Changes to a nanobody against a bacterial DUF4258 protein

The target is a bacterial DUF4258 domain-containing protein, and the sequence used here may be just one domain of it. The binding site spans several beta strands and their adjoining loops, together with a stretch near the N-terminus.

Target sequence: MQNRHNNLPIMFSSHAKDSMRKRGADEGDIIKTIQQSQWQEAKEGRFEAKLDFPYNKDWNKKHYSTKQVNPVFVIEQGRVVVITVYVFYFN

Starting nanobody (VHH): EVQLVESGGGLVQAGGSLRLFCAASGFSISNYVMAWLRQAPGKRREWVALIDTAGATYYADSVKDRFTISRDNAKNTVSLQMNSLKPEDTAIYFCARYRYGQRNLWGQGTQVTVSS

A model of the two together, with the target as the first chain:
Amino acid sequence: MQNRHNNLPIMFSSHAKDSMRKRGADEGDIIKTIQQSQWQEAKEGRFEAKLDFPYNKDWNKKHYSTKQVNPVFVIEQGRVVVITVYVFYFN
Amino acid sequence: EVQLVESGGGLVQAGGSLRLFCAASGFSISNYVMAWLRQAPGKRREWVALIDTAGATYYADSVKDRFTISRDNAKNTVSLQMNSLKPEDTAIYFCARYRYGQRNLWGQGTQVTVSS
Repeated sequence: MQNRHNNLPIMFSSHAKDSMRKRGADEGDIIKTIQQSQWQEAKEGRFEAKLDFPYNKDWNKKHYSTKQVNPVFVIEQGRVVVITVYVFYFN
Repeated sequence: EVQLVESGGGLVQAGGSLRLFCAASGFSISNYVMAWLRQAPGKRREWVALIDTAGATYYADSVKDRFTISRDNAKNTVSLQMNSLKPEDTAIYFCARYRYGQRNLWGQGTQVTVSS
């Protein structure tokens, strides 16, 4: 059974889309992170979440085993609005 | 002057229920996302439940279907109905407000203790 709380509408700002492209995160990564990770408060009415993904690929010509996706978002009018996303690559 | 004050905490047996209240003063909650967070001894503060300005609600997985957040803009209060309580729910519970671009605000907290 699905209910309203499990099917969050998630919107991406233009800045978030630019950050996704620049930093190597897709919508699926971000949605999974928001749905499956503990939310933490951030400053000035924002929230954030983090999730580590197996990567095992090159980013900027260097190999990394792990990619961490860290969206920053707000809640407004019954939806999540992603403001930006940080991505970290490490071994 | 601007504050949030939690109440309704106490000792309750596992499987029991408790209702928490949050009274706001110095501002209208109608313009804010309101939330409950909790902090158990030795743990980080974690988000529990949230209600936005349109009345949409969001819950942490650990409390979904057991807790219900509600707001009463006319009385300037937020409440948390907590059912089927577990020892893992033992924590200090904080009421909070959020608005993009403004400083976050929390109350002093109210203790909830769930005995096995």

Every structure and outcome here is a computed prediction, and nothing has been measured in an assay. Residues are numbered sequentially along each chain, not by an antibody scheme. All changes are in the binder, and each mutant is compared with the parent, meaning the best design up to that point.

The first mutant is Y58F+Y98L. In CDR2, Tyr58 rests against target Leu8 and Ile75 and hydrogen-bonds to the backbone of Gly78 and Arg79. In CDR3, Tyr98 lies across target Glu41, Gly45 and Phe47 and hydrogen-bonds to Glu41. The pair is expected to hurt. Phe58 and Leu98 keep much of the packing but none of the hydrogen bonds, while binder Leu37 and Arg45 now engage target Glu41. The missing hydroxyls are a plausible cause, though the cost cannot be assigned to either change.

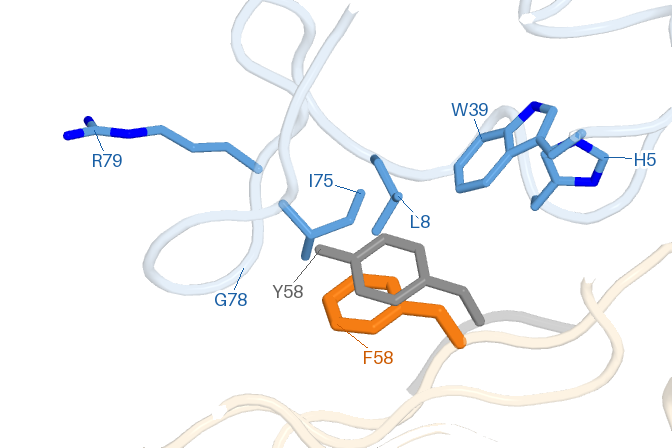
Y58F, with the old side chain in gray, the new one in orange, and target residues including Leu8, Ile75, Gly78 and Arg79 in blue. Only one of the repeated predictions is pictured each time, with dashes for its possible hydrogen bonds; the description keeps to bonds found in a majority of the models.

Y100N+N104T alters CDR3, where Tyr100 sits against target Arg46, Val74 and Ile83, and Asn104 hydrogen-bonds to the target backbone at Ala42 and Gly45. This mutant is also expected to hurt. Asn100 only grazes target Glu76, and Thr104 finds no lasting partner. The nanobody shifts, gaining framework contacts but losing the hydrogen bonds from its Asp52 and Tyr98. The original residues probably hold CDR3 in place, one as a broad packing surface and the other as a polar anchor.

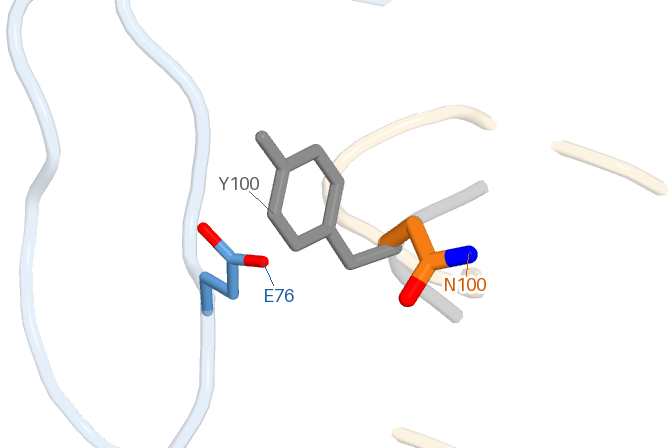
Y100N near target Glu76, with the old binder laid onto the new pose.

G101S adds a side chain to a CDR3 glycine whose backbone hydrogen-bonds to that of target Glu44. It is expected to hurt badly. No reliable bound arrangement emerges, so there are no new contacts to read. Glycine allows close approaches and backbone angles that other residues do not, and the loop may need that freedom here.

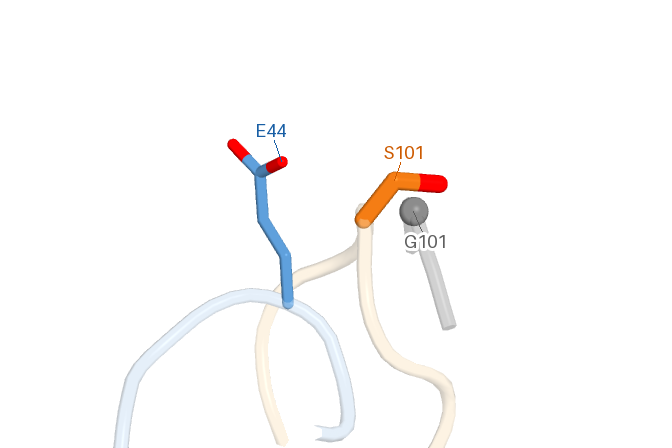
G101S beside target Glu44, with the mutant laid onto the parent's pose.

Y58R+N104S replaces the tyrosine lying on target Leu8 and Ile75 and the asparagine bonded to target Ala42 and Gly45. Together they are expected to hurt severely, and the binder cannot be placed with confidence. A charged arginine may suit that nonpolar patch poorly, or serine may be too short to reach the target backbone.

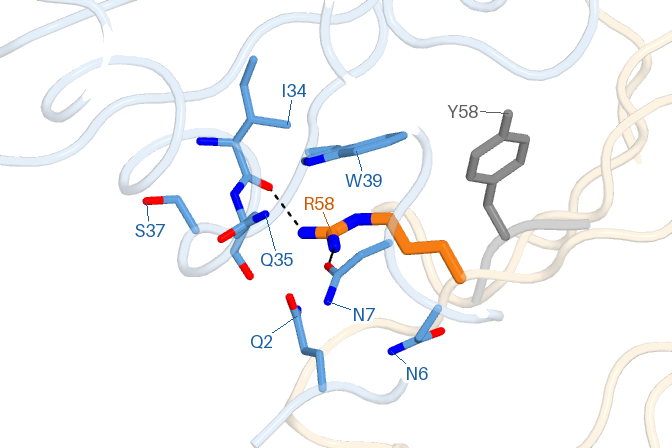
Y58R, shown with target residues including Asn6, Gln35, Ser37 and Trp39.

D52E lengthens a CDR2 aspartate that hydrogen-bonds to the backbone of target Gly78. It is expected to make little difference, and the parent stays. Glu52 gives up the hydrogen bond and leans on target Ile75, which binder Tyr58 stops packing against. The gains and losses may roughly cancel.

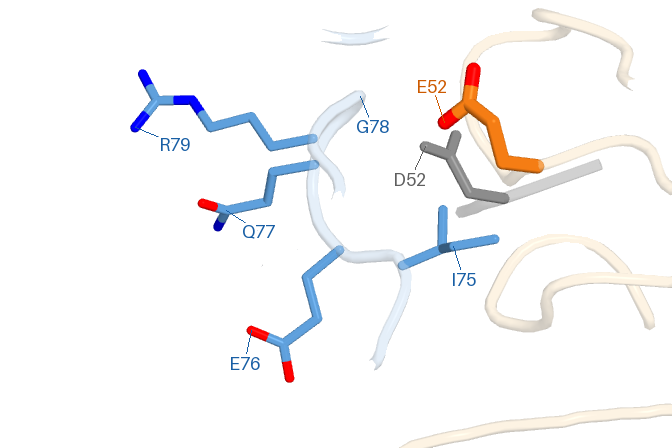
D52E beside the target stretch from Ile75 to Arg79.

T57Y puts a ring on CDR2 where Thr57 only brushes target His5. The predicted effect is neutral, and the change is not kept. Tyr57 reaches target Gln2, but binder Tyr58 again loses its contact with target Ile75, which may offset any gain at the edge of the site.

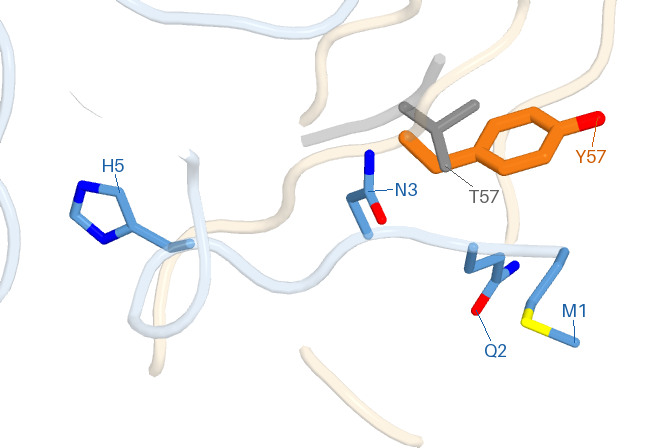
T57Y with target Met1, Gln2, Asn3 and His5.

Y58A removes the ring that meets target Leu8 and Ile75, along with its hydrogen bonds to Gly78 and Arg79. This is expected to help, and the mutant becomes the parent. Ala58 settles against target Trp39. Since the tyrosine's contacts look favorable in themselves, a likely reading is that its bulk keeps this side of the nanobody from seating well.

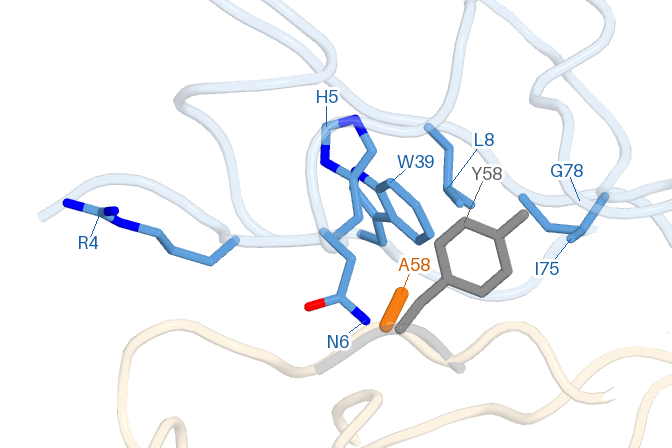
Y58A among target residues including Asn6, Leu8, Trp39 and Ile75.

Y98D+R99G is made on the Ala58 parent. Tyr98 bonds to target Glu41 and covers Gly45 and Phe47, while Arg99 has only glancing contact with target Glu44 and Gly45. The combination is expected to hurt greatly and yields no dependable pose. Aspartate would bring a negative charge toward Glu41, and glycine could loosen CDR3, so either may contribute.

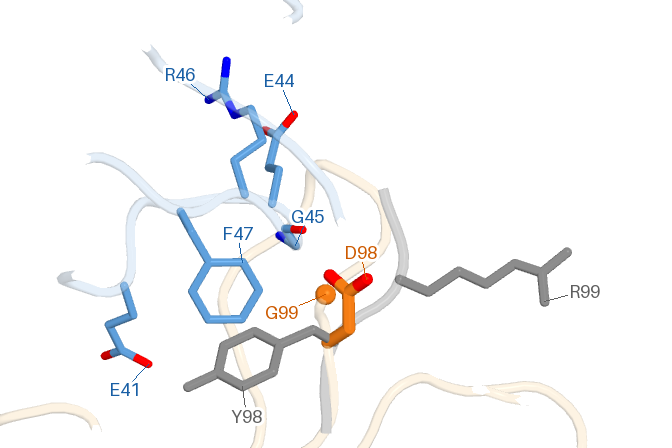
Y98D+R99G laid onto the parent's pose, with target Glu41 and Glu44 through Phe47.

N104P replaces the asparagine that hydrogen-bonds to the main chain of target Ala42 and Gly45. It too is expected to hurt badly, leaving the binding pose uncertain. Proline cannot donate a hydrogen bond and restricts the backbone, so it probably both removes an anchor and distorts the loop.

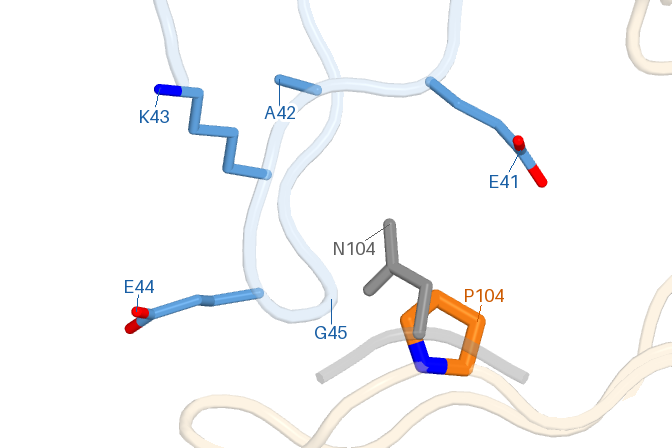
N104P beside target Glu41 through Gly45.

T57R+Q102E changes residues at the margins: Thr57 skims target His5 and Asn6, and Gln102 in CDR3 skims target Glu44 and Gly45. The pair is expected to help, and both changes join Ala58 in the parent. Arg57 lightly touches target Asn6 and Leu8, and Glu102 stays as peripheral as the glutamine. The contacts do not explain the gain, and neither change can be credited alone.

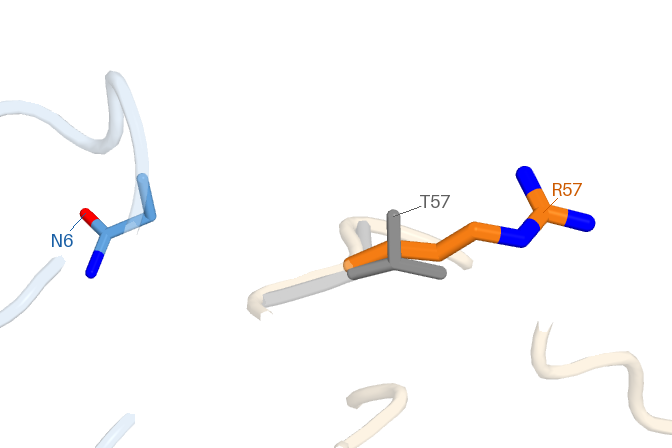
T57R near target Asn6.

Y98W enlarges the ring that lies over target Glu41, Gly45 and Phe47 and hydrogen-bonds to Glu41. The swap is expected to hurt a great deal. Trp98 covers the same residues but bonds to the backbone of target Arg46 instead. Binder Val33 gains contact with target Ile75, and binder Arg45 forms a salt bridge with target Glu41. That these do not compensate suggests that tyrosine's size and its hydroxyl bond to the carboxylate matter more than aromatic surface.

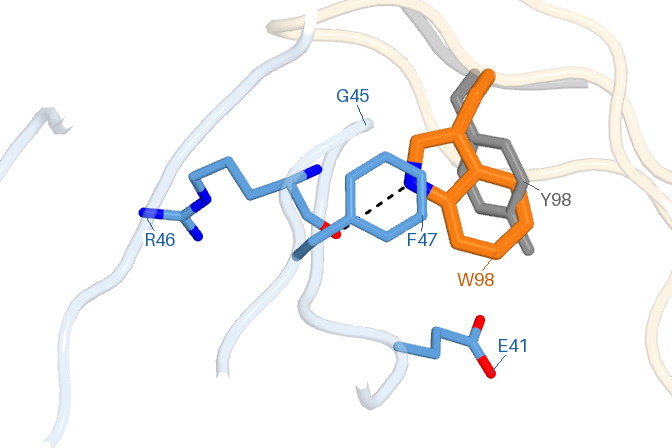
Y98W with target Glu41, Gly45, Arg46 and Phe47.

A58Y restores the starting residue where Ala58 now nestles against target Asn6 and Trp39. Going back is expected to hurt. Tyr58 meets target His5, Leu8 and Ile75, and binder Ala54 reaches target Gln77, but binder Leu50 comes away from target Trp39. This supports the idea that a small residue at 58 lets CDR2 close onto that tryptophan.

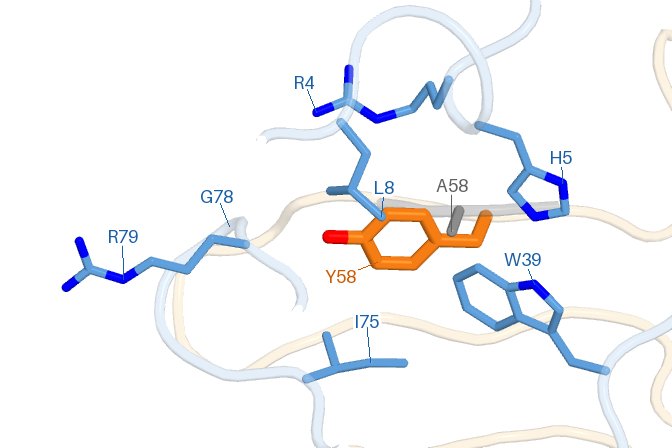
A58Y among target residues including His5, Leu8, Trp39 and Ile75.

Y59S shrinks a CDR2 tyrosine that hydrogen-bonds to target His5 through its own backbone. It is expected neither to help nor to hurt, so Tyr59 stays. Ser59 retains only a faint contact with His5, which suggests that neither the ring nor those bonds are essential.

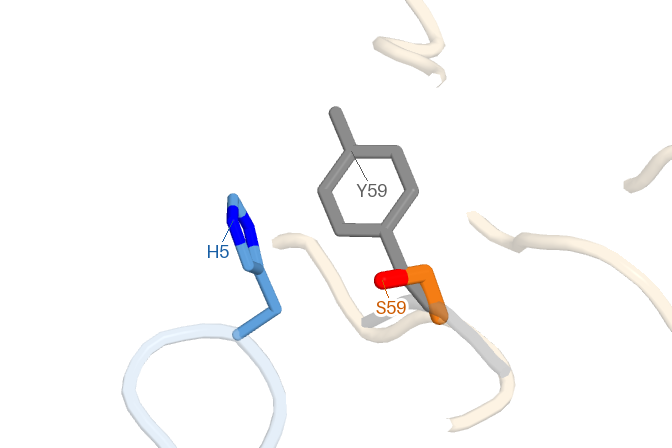
Y59S next to target His5.

R99H replaces the CDR3 arginine at the fringe of target Glu44 and Gly45. It is expected to hurt. His99 makes the same marginal contacts, so they offer no explanation. The arginine's charge may complement the nearby acidic residues at a distance.

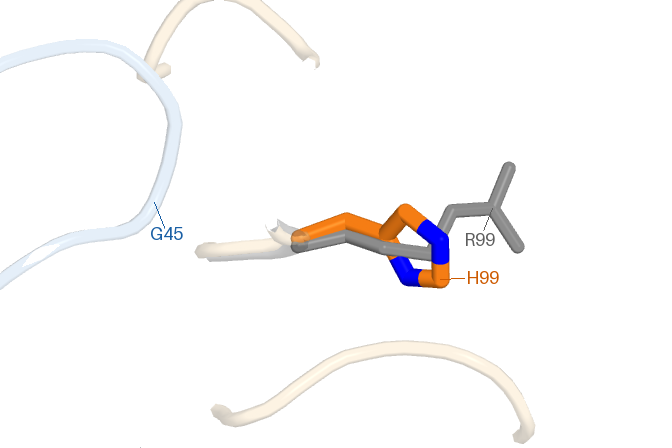
R99H near target Gly45.

Y59I+Y98V exchanges the tyrosines bonded to target His5 and Glu41, respectively, for branched aliphatic residues. This mutant is expected to hurt severely. The Ile59 backbone bonds to target Asn6 instead, Val98 keeps target Gly45 and Phe47 but loses Glu41, and binder Asp52 slips off target Ile75. Other mutants make position 98 the likelier cause, although this one does not isolate it.

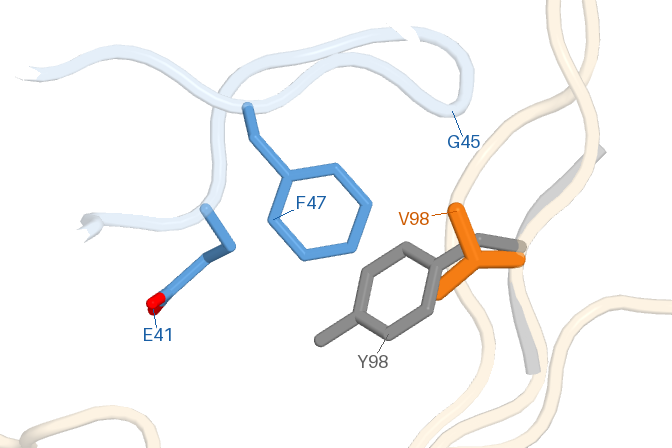
Y98V with target Glu41, Gly45 and Phe47.

L50I+Y59P alters CDR2, where Leu50 fits against target Trp39, Phe47 and Ile75 and the Tyr59 backbone pairs with target His5. The changes are expected to hurt greatly. Ile50 keeps the same partners, Pro59 merely grazes target Asn6, and binder Val33 and Leu37 pick up target Ile75 and Glu41. Because Y59S loses the His5 bonds without evident cost, backbone strain from proline or a poorer fit of isoleucine is the more plausible reason.

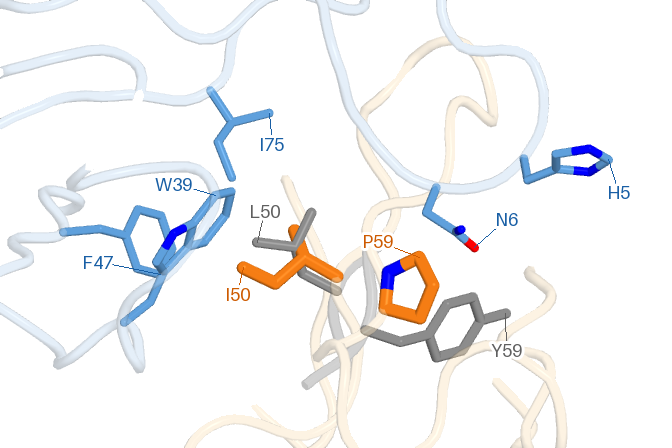
L50I+Y59P with target His5, Asn6, Trp39, Phe47 and Ile75.

R99L puts a nonpolar side chain in place of the arginine that brushes target Glu44 and Gly45. Like histidine, leucine is expected to hurt. The light contacts are again unchanged, so the cause may be the lost positive charge or an effect on the shape of CDR3.

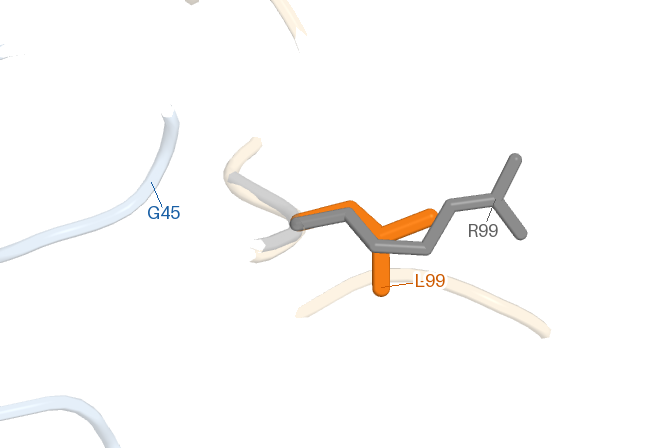
R99L near target Gly45.

The best design overall is T57R+Y58A+Q102E. It is predicted to bind better than the starting nanobody, with moderate confidence in the modelled interface.

Final sequence: EVQLVESGGGLVQAGGSLRLFCAASGFSISNYVMAWLRQAPGKRREWVALIDTAGARAYADSVKDRFTISRDNAKNTVSLQMNSLKPEDTAIYFCARYRYGERNLWGQGTQVTVSS

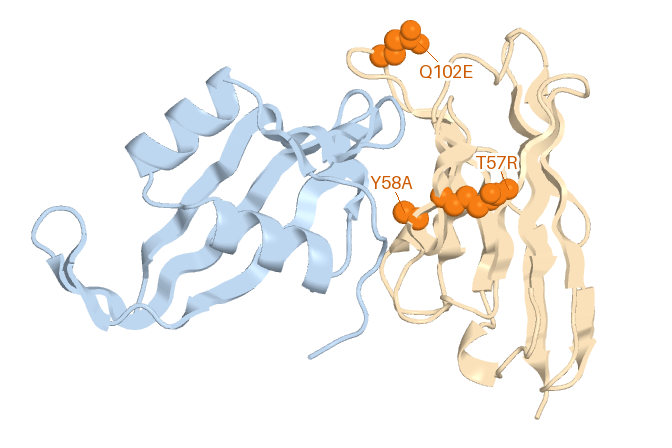
The final complex, with the target in pale blue, the binder in pale orange and the side chains that differ from the start as orange spheres.

The predictions favor a binder that keeps its CDR3 fitted to the target segment from Glu41 to Phe47. Position 98 favors tyrosine, with its ring on target Phe47 and its hydroxyl at Glu41, and even tryptophan is a poor substitute. Position 101 favors glycine for backbone pairing with target Glu44, and 104 favors asparagine for bonding to the target main chain. Binder Tyr100 covers target Arg46, Val74 and Ile83, though it is never changed alone, and arginine is preferred at 99 despite making little contact. In the framework, Trp106 also engages target Glu41.

On the CDR2 side, the favored arrangement has binder Leu50 on the hydrophobic patch of target Trp39, Phe47 and Ile75, supported by framework Trp47, with a small residue such as alanine at 58. Binder Arg57 and Glu102 are favored as a pair, while glutamate at 52 and serine at 59 appear tolerated. The predictions argue against bulk at 58, replacing Gly101, proline at 104, and giving up the tyrosine at 98, even when the mutant gains contacts elsewhere.